Antibody Fv design against Aquimarina DinB

The target was the putative damage-inducible protein DinB from Aquimarina, or possibly one domain of it.

Target sequence: MNIKDSIKKYDEVFEGEPWFGISMLKSLEHIPILFWDKKPNKVSHSISELVYHLIDWRGFVIEKLKGNKAFDIELNSEKDWRKDVSIQNEKEKKKILEELIETQNIICELLLAKPNSWLNEQVAGRQYRNEYMISGVIQHDIYHLGQINMVYSQLK

Starting Fv: VH: QVQLVQSGAEVRKPGASVTVSCKTSGYKFTQGNIVWVRQAPGQGLEWMGVITSEDNETYFAQKFKGRVTLTRDTSTSTVFMELSSLRSDDTAIYYCARGVVSSSTVTSPGILAFWGQGTLVTVSS VL: DIVMTQSPLSLPVTPGEAASISCRSSQSSLNEDDDDNLDWYLQKPGQSPQLLIYLDEIRFTGVPHRFSGSGSGTEFTLKISRVEAEDVGVYYCMQSLEGPTFGQGTKVEIK

This is the structural model for those sequences.
């Protein structure tokens, strides 16, 4: 999968018409705000927590696209899962969705600047290839989109 | 939200010079390749040149070589376009534009995702 | 330098109809990776240009799915599957391989 295909697939999942159904952005736009902070049980994440988690891991990808060797997100830390998140109204929902869209734009433009050979290079400060990371961030969106839709189904 | 804010309209006589500024705001980082495009009244878009985020290299359409100077003030996130030896056919709206992020390397200007509001420069006697 | 030639230069449409705009380059727009550096812009009346499509076929974020791009090498097409009133304006193709050059523009207007 080359750079152009990576951008196309990422856009398809984010706001396009993916084979599996409804895109990330369309799903989030349709879920009423009153469900965003609720948890279906003690061990589940809320939709708000999942959205912040997506933004933060997209931030990791952005820093690695910029060549930031030292940047890391420690698993199970507050950088991985923010504490005390809340999105209480439609204005805040719109603002966080704009932030998520901003990460999409940044990732796609940073990818646009890369030659296809960059995908075979190692991620700055890691021992896996950039192709693995880029495939991974797309998979991460799909994985958490499934969780977001399940959380909503359980709460509505 | 990324914004490019340009300086206001200018009126000049033939033979004079004009400077248009373009300030980037609303970005986490303030540097990027800035492309200049103009549009004469009732006409299409015409690329003029670019100043790069790395090294402030400049590249110009042949038509404008020798008349256009591009400079950057990194402390204010502002690029300046100076067009000299003005002629009446330089009357146009002048736009600055850039991509979503700054590039660390040069060559292609990239996509022009964000545009300034345009600056009308009128050259008349 | 690369010359971009658009057709038609004027395209009156009825809302709900499809529209098709062609762009031809004097030289191939393919880069080292065989990707087309061709973009499409819309300039609505009284506004600055806005990016619609890049790399020939990739929609910029927020651009409606009724817009699609296709083509390769020297021949490119922008399609609007169902034209809406807000789609009026001048459409420009642009190659970005060697200093951007724009097509002449295609004015889309409601008839």
């Amino acid at each position: 999968m080359n750079i152009k295909d990576s951008i196309k697939k990422y856009d398809e999942v984010f706001e396009g018409e993916p084979w599996f159904g409804i895109s990330m952005l369309k799903s989030l736009e349709h879920i009423p705000i009153l469900f965003w902070d609720k948890k279906p049980n003690k061990v589940s994440h809320s939709i708000s927590e999942l959205v912040y988690h997506l933004i933060d891991w997209r931030g990791f990808v952005i820093e690695k696209l910029k060549g930031n060797k030292a940047f890391d997100i420690e698993l199970n830390s507050e950088k991985d899962w923010r504490k005390d998140v809340s999105i209480q109204n439609e204005k805040e929902k719109k603002k966080i969705l704009e932030e998520l869209i901003e990460t999409q734009n940044i990732i796609c433009e940073l990818l646009l600047a890369k030659p296809n050979s960059w995908l075979n290079e190692q991620v700055a400060g890691r021992q896996y290839r950039n192709e693995y990371m880029i495939s991974g961030v797309i998979q991460h969106d799909i994985y958490h989109l499934g969780q977001i839709n399940m959380v909503y189904s359980q709460l509505k | 939200q990324v914004q490019l804010v340009q300086s206001g309209a200018e009126v000049r006589k033939p033979g004079a010079s004009v400077t248009v500024s373009c300030k980037t705001s609303g970005y986490k980082f303030t540097q990027g390749n800035i492309v200049w495009v103009r549009q004469a009244p009732g006409q299409g878009l015409e690329w003029m040149g670019v100043i790069t985020s790395e090294d402030n290299e400049t590249y110009f359409a042949q038509k404008f070589k020798g008349r256009v100077t591009l400079t950057r003030d990194t402390s204010t996130s502002t690029v300046f376009m100076e067009l000299s030896s003005l002629r009446s056919d330089d009357t146009a709206i002048y736009y600055c534009a850039r991509g979503v992020v700054s590039s660390s390397t040069v060559t292609s200007p990239g996509i022009l995702a964000f545009w300034g509001q345009g600056t009308l420069v009128t050259v008349s006697s | 330098d690369i010359v971009m030639t658009q057709s038609p230069l004027s395209l009156p449409v009825t809302p709900g109809e499809a529209a098709s705009i062609s762009c031809r380059s004097s030289q191939s727009s393919l880069n080292e990776d065989d990707d087309d550096n061709l973009d499409w812009y819309l300039q609505k009346p009284g506004q600055s240009p806005q990016l619609l499509i890049y790399l020939d076929e990739i929609r910029f974020t927020g651009v409606p799915h009724r817009f699609s791009g296709s083509g390769s090498g020297t021949e490119f097409t922008l399609k609007i599957s169902r034209v809406e009133a807000e789609d009026v304006g001048v459409y420009y193709c642009m190659q970005s391989l060697e200093g951007p050059t724009f097509g002449q523009g295609t004015k889309v207007e409601i008839k």

The site was mostly helical, with DinB K4, I7 and K8 on one side and N105, I106, E109 and L112 on the other. VL CDR-L2 initially faced the lysines, and VH CDR-H3 lay over E109. Numbering is sequential along each chain, and residues without a VH or VL label are DinB's. All structures and binding changes came from a prediction model's assessment of each interface, and none was measured.

Round 1. The variant with VH S104→A, VH T105→E and VL F60→N showed about the same predicted binding as the starting design, which remained the current lead. Neither VH position held a contact before or after. VL F60 had rested against N105, whereas asparagine only grazed E15. New contacts elsewhere, including a hydrogen bond from VH T30 to E109, may have compensated.

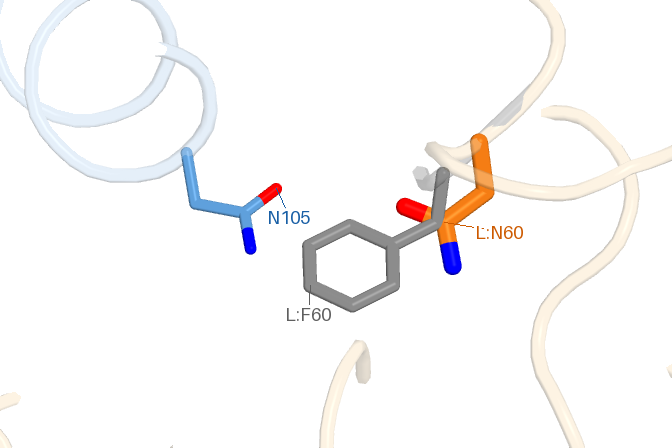
VL F60→N near DinB N105, with the old side chain gray, the new one orange and the target blue. In every panel, a dashed line is a polar contact in that particular model; the text counts only contacts that most of the models share.

Round 2. With VH G99→F, VL Y54→F and VL L55→Y, we'd expect binding far weaker than the current lead's. VL Y54 had lain against I7 and L112, VL L55 against K4 and L112, and VH G99 had brushed E109. The variant could not be placed reliably. Added bulk may have crowded the interface, but no single mutation could be blamed.

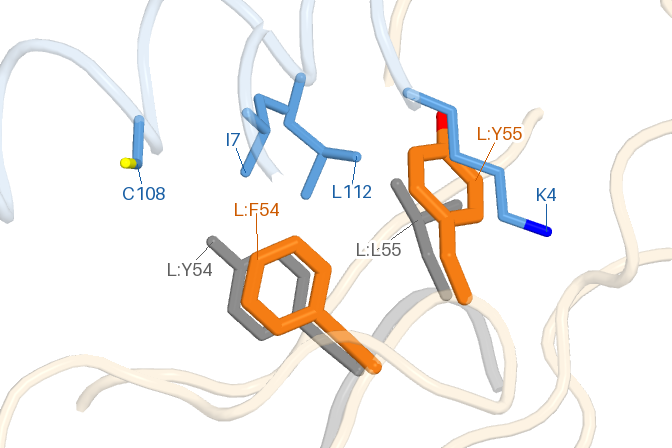
VL L55→Y and Y54→F beside DinB K4, I7 and L112.

Round 3. The binder bearing VH I111→T and VL L55→G was predicted to stick about as well as the current lead, and was not kept. Threonine retained little of isoleucine's contact with E109. Glycine lost leucine's packing but preserved the backbone hydrogen bond to K4, while VH F29 gained contact with I62 and K66. Neither original side chain appeared essential.

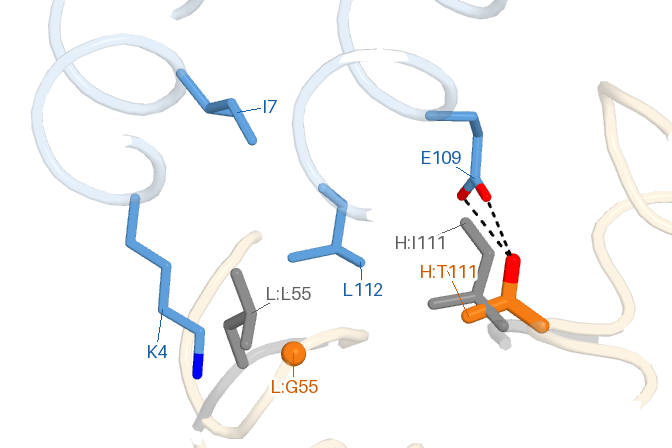
VL L55→G and VH I111→T with DinB K4, E109 and L112.

Round 4. The variant with VL Y54→S and VL I58→K showed greatly reduced predicted binding. The original residues had covered I7, L112 and K8, and without them no dependable pose emerged. Serine probably left hydrophobic surface bare, and lysine may have been repelled by K4 and K8.

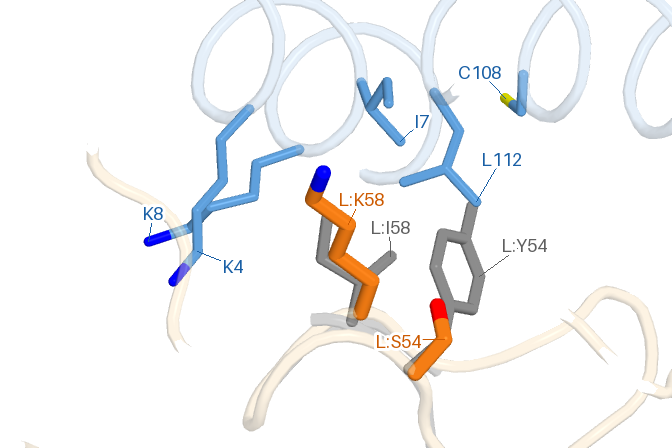
VL I58→K and Y54→S, overlaid on the earlier design's pose, near DinB I7, K8 and L112.

Round 5. For VL D35→E, L55→N and I58→Y together, expected binding was much weaker than the current lead's. All had contacted the stretch from K4 to K8, and the variant's placement was uncertain. Since glycine had been tolerated at VL 55, losing leucine alone seemed an unlikely cause; the new side chains may have fitted poorly.

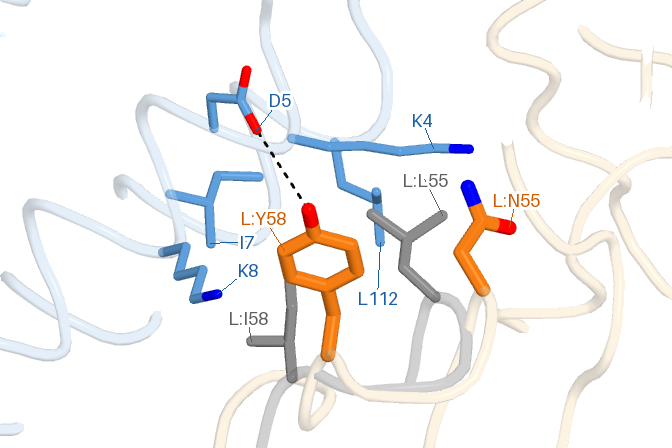
VL I58→Y and L55→N facing DinB K4, I7 and K8.

Round 6. The binder bearing VH A113→F and VL D33→E was predicted to stick better and became the current lead. Where alanine had made no lasting contact, phenylalanine lay against E109 and L112. The longer VL glutamate kept aspartate's contact with N116 and added a hydrogen bond, and VH S103 formed a backbone hydrogen bond with L112. Either mutation, or both, could have helped through greater reach.

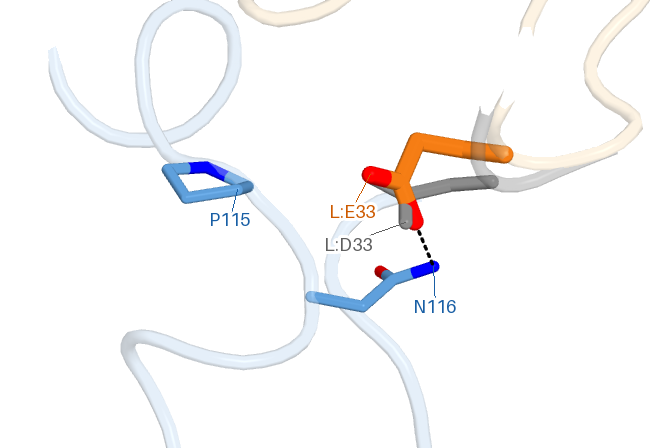
VL D33→E beside DinB P115 and N116.

Round 7. The variant with VH G32→Y, VL S29→L and VL D56→E showed improved predicted binding and took over as the current lead. VH 32 and VL 29 stayed off the target, but VL E56 formed a salt bridge with K4 that the shorter aspartate had not. VH T30 also gained a hydrogen bond to E109. The charge pairing was a plausible contributor, though loop reshaping could also have mattered.

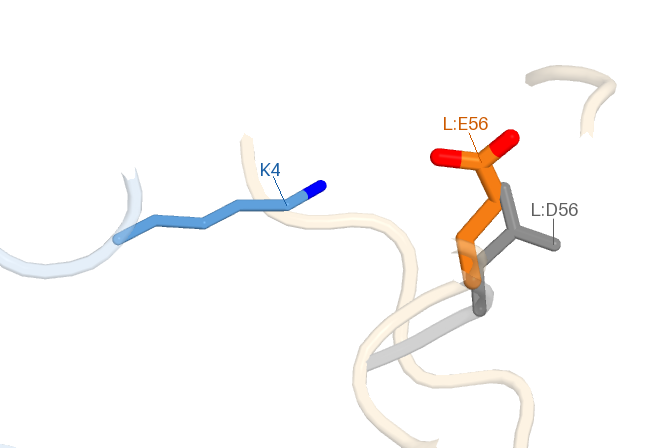
VL D56→E beside DinB K4.

Round 8. With VH Y27→G and VH V101→I, we'd expect weaker binding than the current lead's. By now CDR-H1 had settled onto the helix, with VH Y27 lying along E102, I106 and E109 and hydrogen-bonding to E109. Glycine gave up nearly all of this, and VH T30 lost its hold too. VH 101 was marginal with either side chain, so the missing tyrosine was the likelier cause.

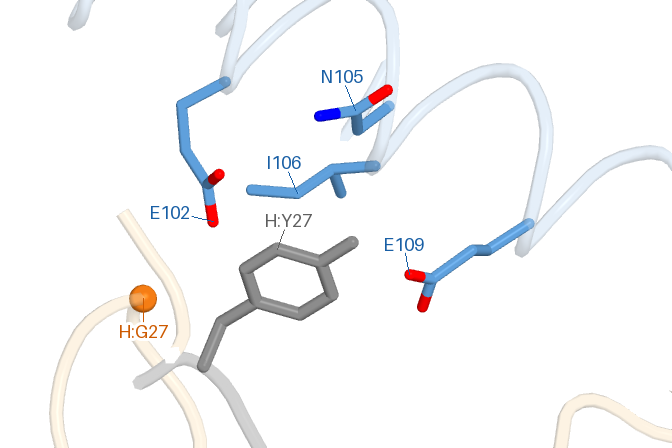
VH Y27→G over DinB E102, I106 and E109.

Round 9. The binder bearing VH F113→N and VL E56→P was predicted to stick far worse than the current lead. Asparagine traded the ring's packing on E109 and L112 for a hydrogen bond to E109, and proline gave up the K4 salt bridge. VH Y27 also slipped off E102 and I106. The new polar contact apparently could not offset these losses.

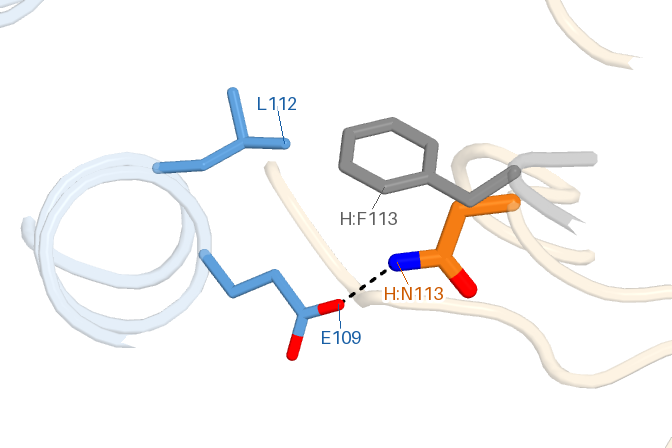
VH F113→N near DinB E109 and L112.

Round 10. The VH S102→V variant showed improved predicted binding and became the current lead. Serine had sat against L112, while valine only skimmed it, so the contacts did not explain the gain. The branched side chain may have steadied CDR-H3.

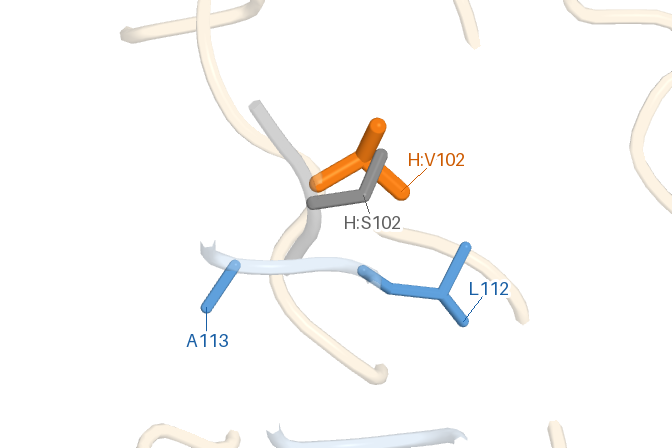
VH S102→V near DinB L112 and A113.

Round 11. For VH Y27→H with VH V100→N, expected binding was far weaker than the current lead's. Histidine kept none of tyrosine's contacts along the helix, and asparagine lost valine's contact with E109. The hydrogen bond from VH T30 also disappeared. A new salt bridge from VH K28 to E99 did not rescue the variant.

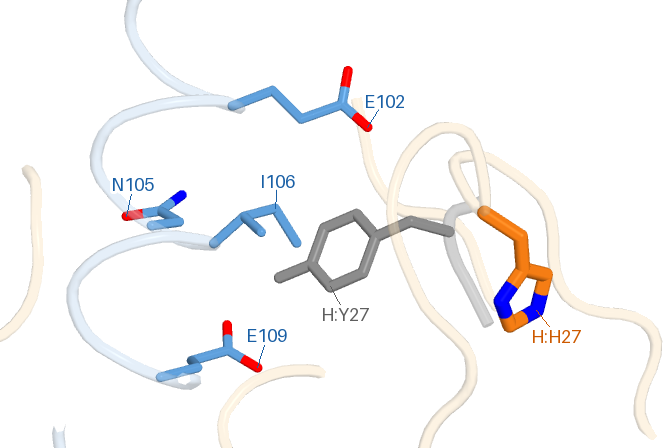
VH Y27→H by DinB E102, I106 and E109.

Round 12. The binder bearing VH E54→A was predicted to stick far worse than the current lead. This CDR-H2 position had no stable target contact in either form, yet VH Y27 lost its packing on E102 and I106 and its hydrogen bond to E109. The glutamate may have supported CDR-H1 indirectly.

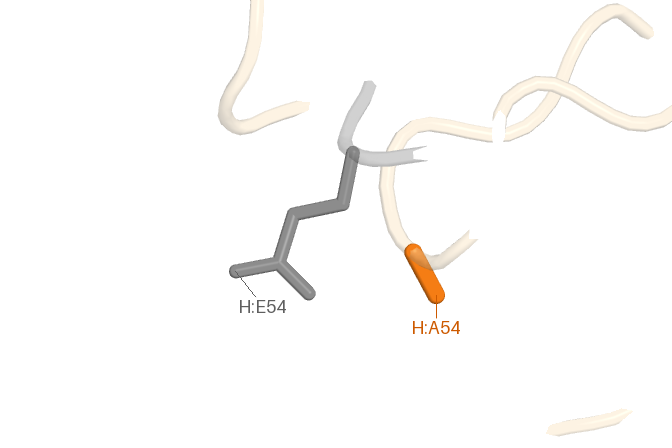
VH E54→A, with no DinB residue close enough to draw.

Round 13. The variant with VH T30→R and VL I58→V showed reduced predicted binding. Threonine had hydrogen-bonded to E109 and touched L110; arginine did neither, despite a charge complementary to E109. Valine kept K4 and K8 but no longer reached I7, and the salt bridge to K4 passed from VL E56 to VL D35.

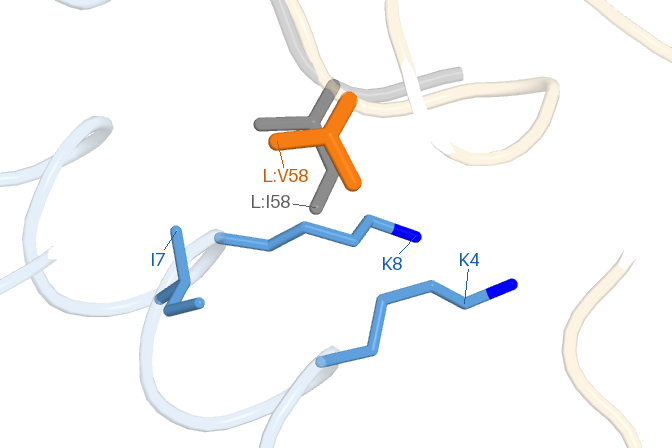
VL I58→V beside DinB K4, I7 and K8.

Round 14. With VH S104→A and VL I58→V, we'd expect stronger binding, and this variant became the current lead. VH 104 stayed off the target. Valine again gave up I7, while VL D35 gained a salt bridge to K4 and VL L55 exchanged its backbone hydrogen bond there for packing. Neither mutation was tested alone, but the result pointed to VH T30→R as the liability in round 13.

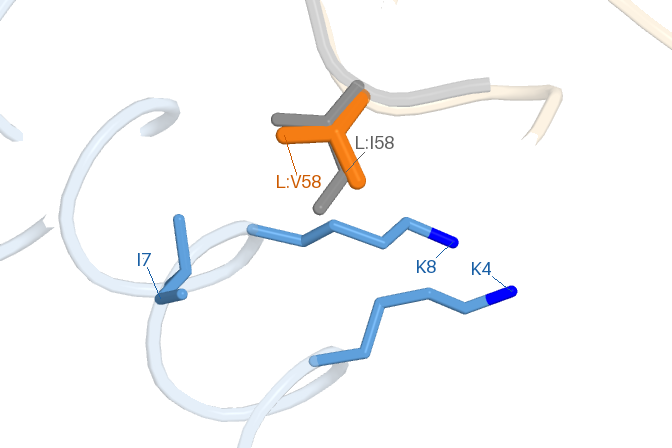
VL I58→V with DinB K4, I7 and K8.

Round 15. The binder bearing VH Y27→N and VL E33→I was predicted to stick much worse than the current lead. Asparagine only brushed E102 and I106, and VH T30 again came away from E109 and L110. Isoleucine, lacking a polar tip, lost glutamate's hydrogen bonds to N116 and its contact with P115.

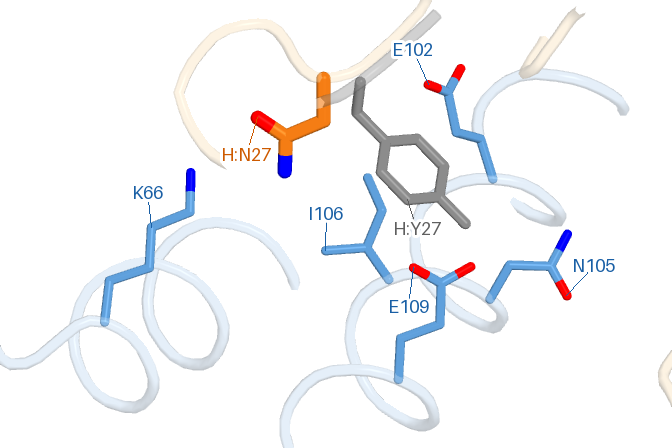
VH Y27→N over DinB E102, I106 and E109.

Round 16. The variant with VH F29→M, T30→I and F113→T showed sharply reduced predicted binding. Methionine made a backbone hydrogen bond to K66 but lost the ring's packing on I62, K66 and I106. Isoleucine touched I106 and L110 but lacked the hydroxyl for E109, and threonine at VH 113 hardly reached the target. Lost aromatic surface and lost hydrogen bonding probably both contributed.

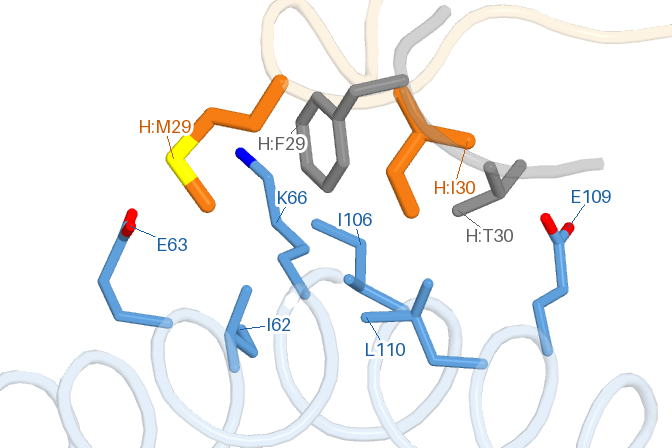
VH T30→I and F29→M near DinB I62, K66, I106, E109 and L110.

The round 14 design was the best overall, with a confidently modelled interface and predicted binding far stronger than at the start. It carried VH G32→Y, S102→V, S104→A and A113→F, and VL S29→L, D33→E, D56→E and I58→V.

Final Fv: VH: QVQLVQSGAEVRKPGASVTVSCKTSGYKFTQYNIVWVRQAPGQGLEWMGVITSEDNETYFAQKFKGRVTLTRDTSTSTVFMELSSLRSDDTAIYYCARGVVVSATVTSPGILFFWGQGTLVTVSS VL: DIVMTQSPLSLPVTPGEAASISCRSSQSLLNEEDDDNLDWYLQKPGQSPQLLIYLEEVRFTGVPHRFSGSGSGTEFTLKISRVEAEDVGVYYCMQSLEGPTFGQGTKVEIK

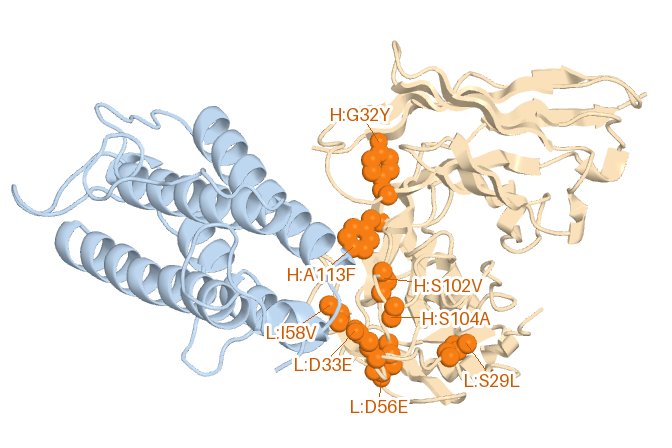
The final complex, with DinB pale blue, the Fv pale orange and side chains that differ from the start as orange spheres.

The predictions favored an interface centred on E109, held by hydrogen bonds from VH Y27 and T30, a salt bridge from VH R98 and packing from VH V100. Around it they favored aromatic rings: VH Y27 along E102 and I106, VH F29 against I62 and K66, and VH F113 and VL Y54 on L112. K4 and K8 suited acidic partners, finally VL D35 and E57, beside a compact aliphatic residue at VL 58. N116 suited the reach and polar tip of VL E33.

The predictions disfavored variants that replaced VH Y27, T30 or F113, changed VL Y54, or put lysine or tyrosine at VL 58, although each of these came with other mutations. The one isolated loss, VH E54→A, argued for keeping that glutamate even though it made no steady contact with DinB.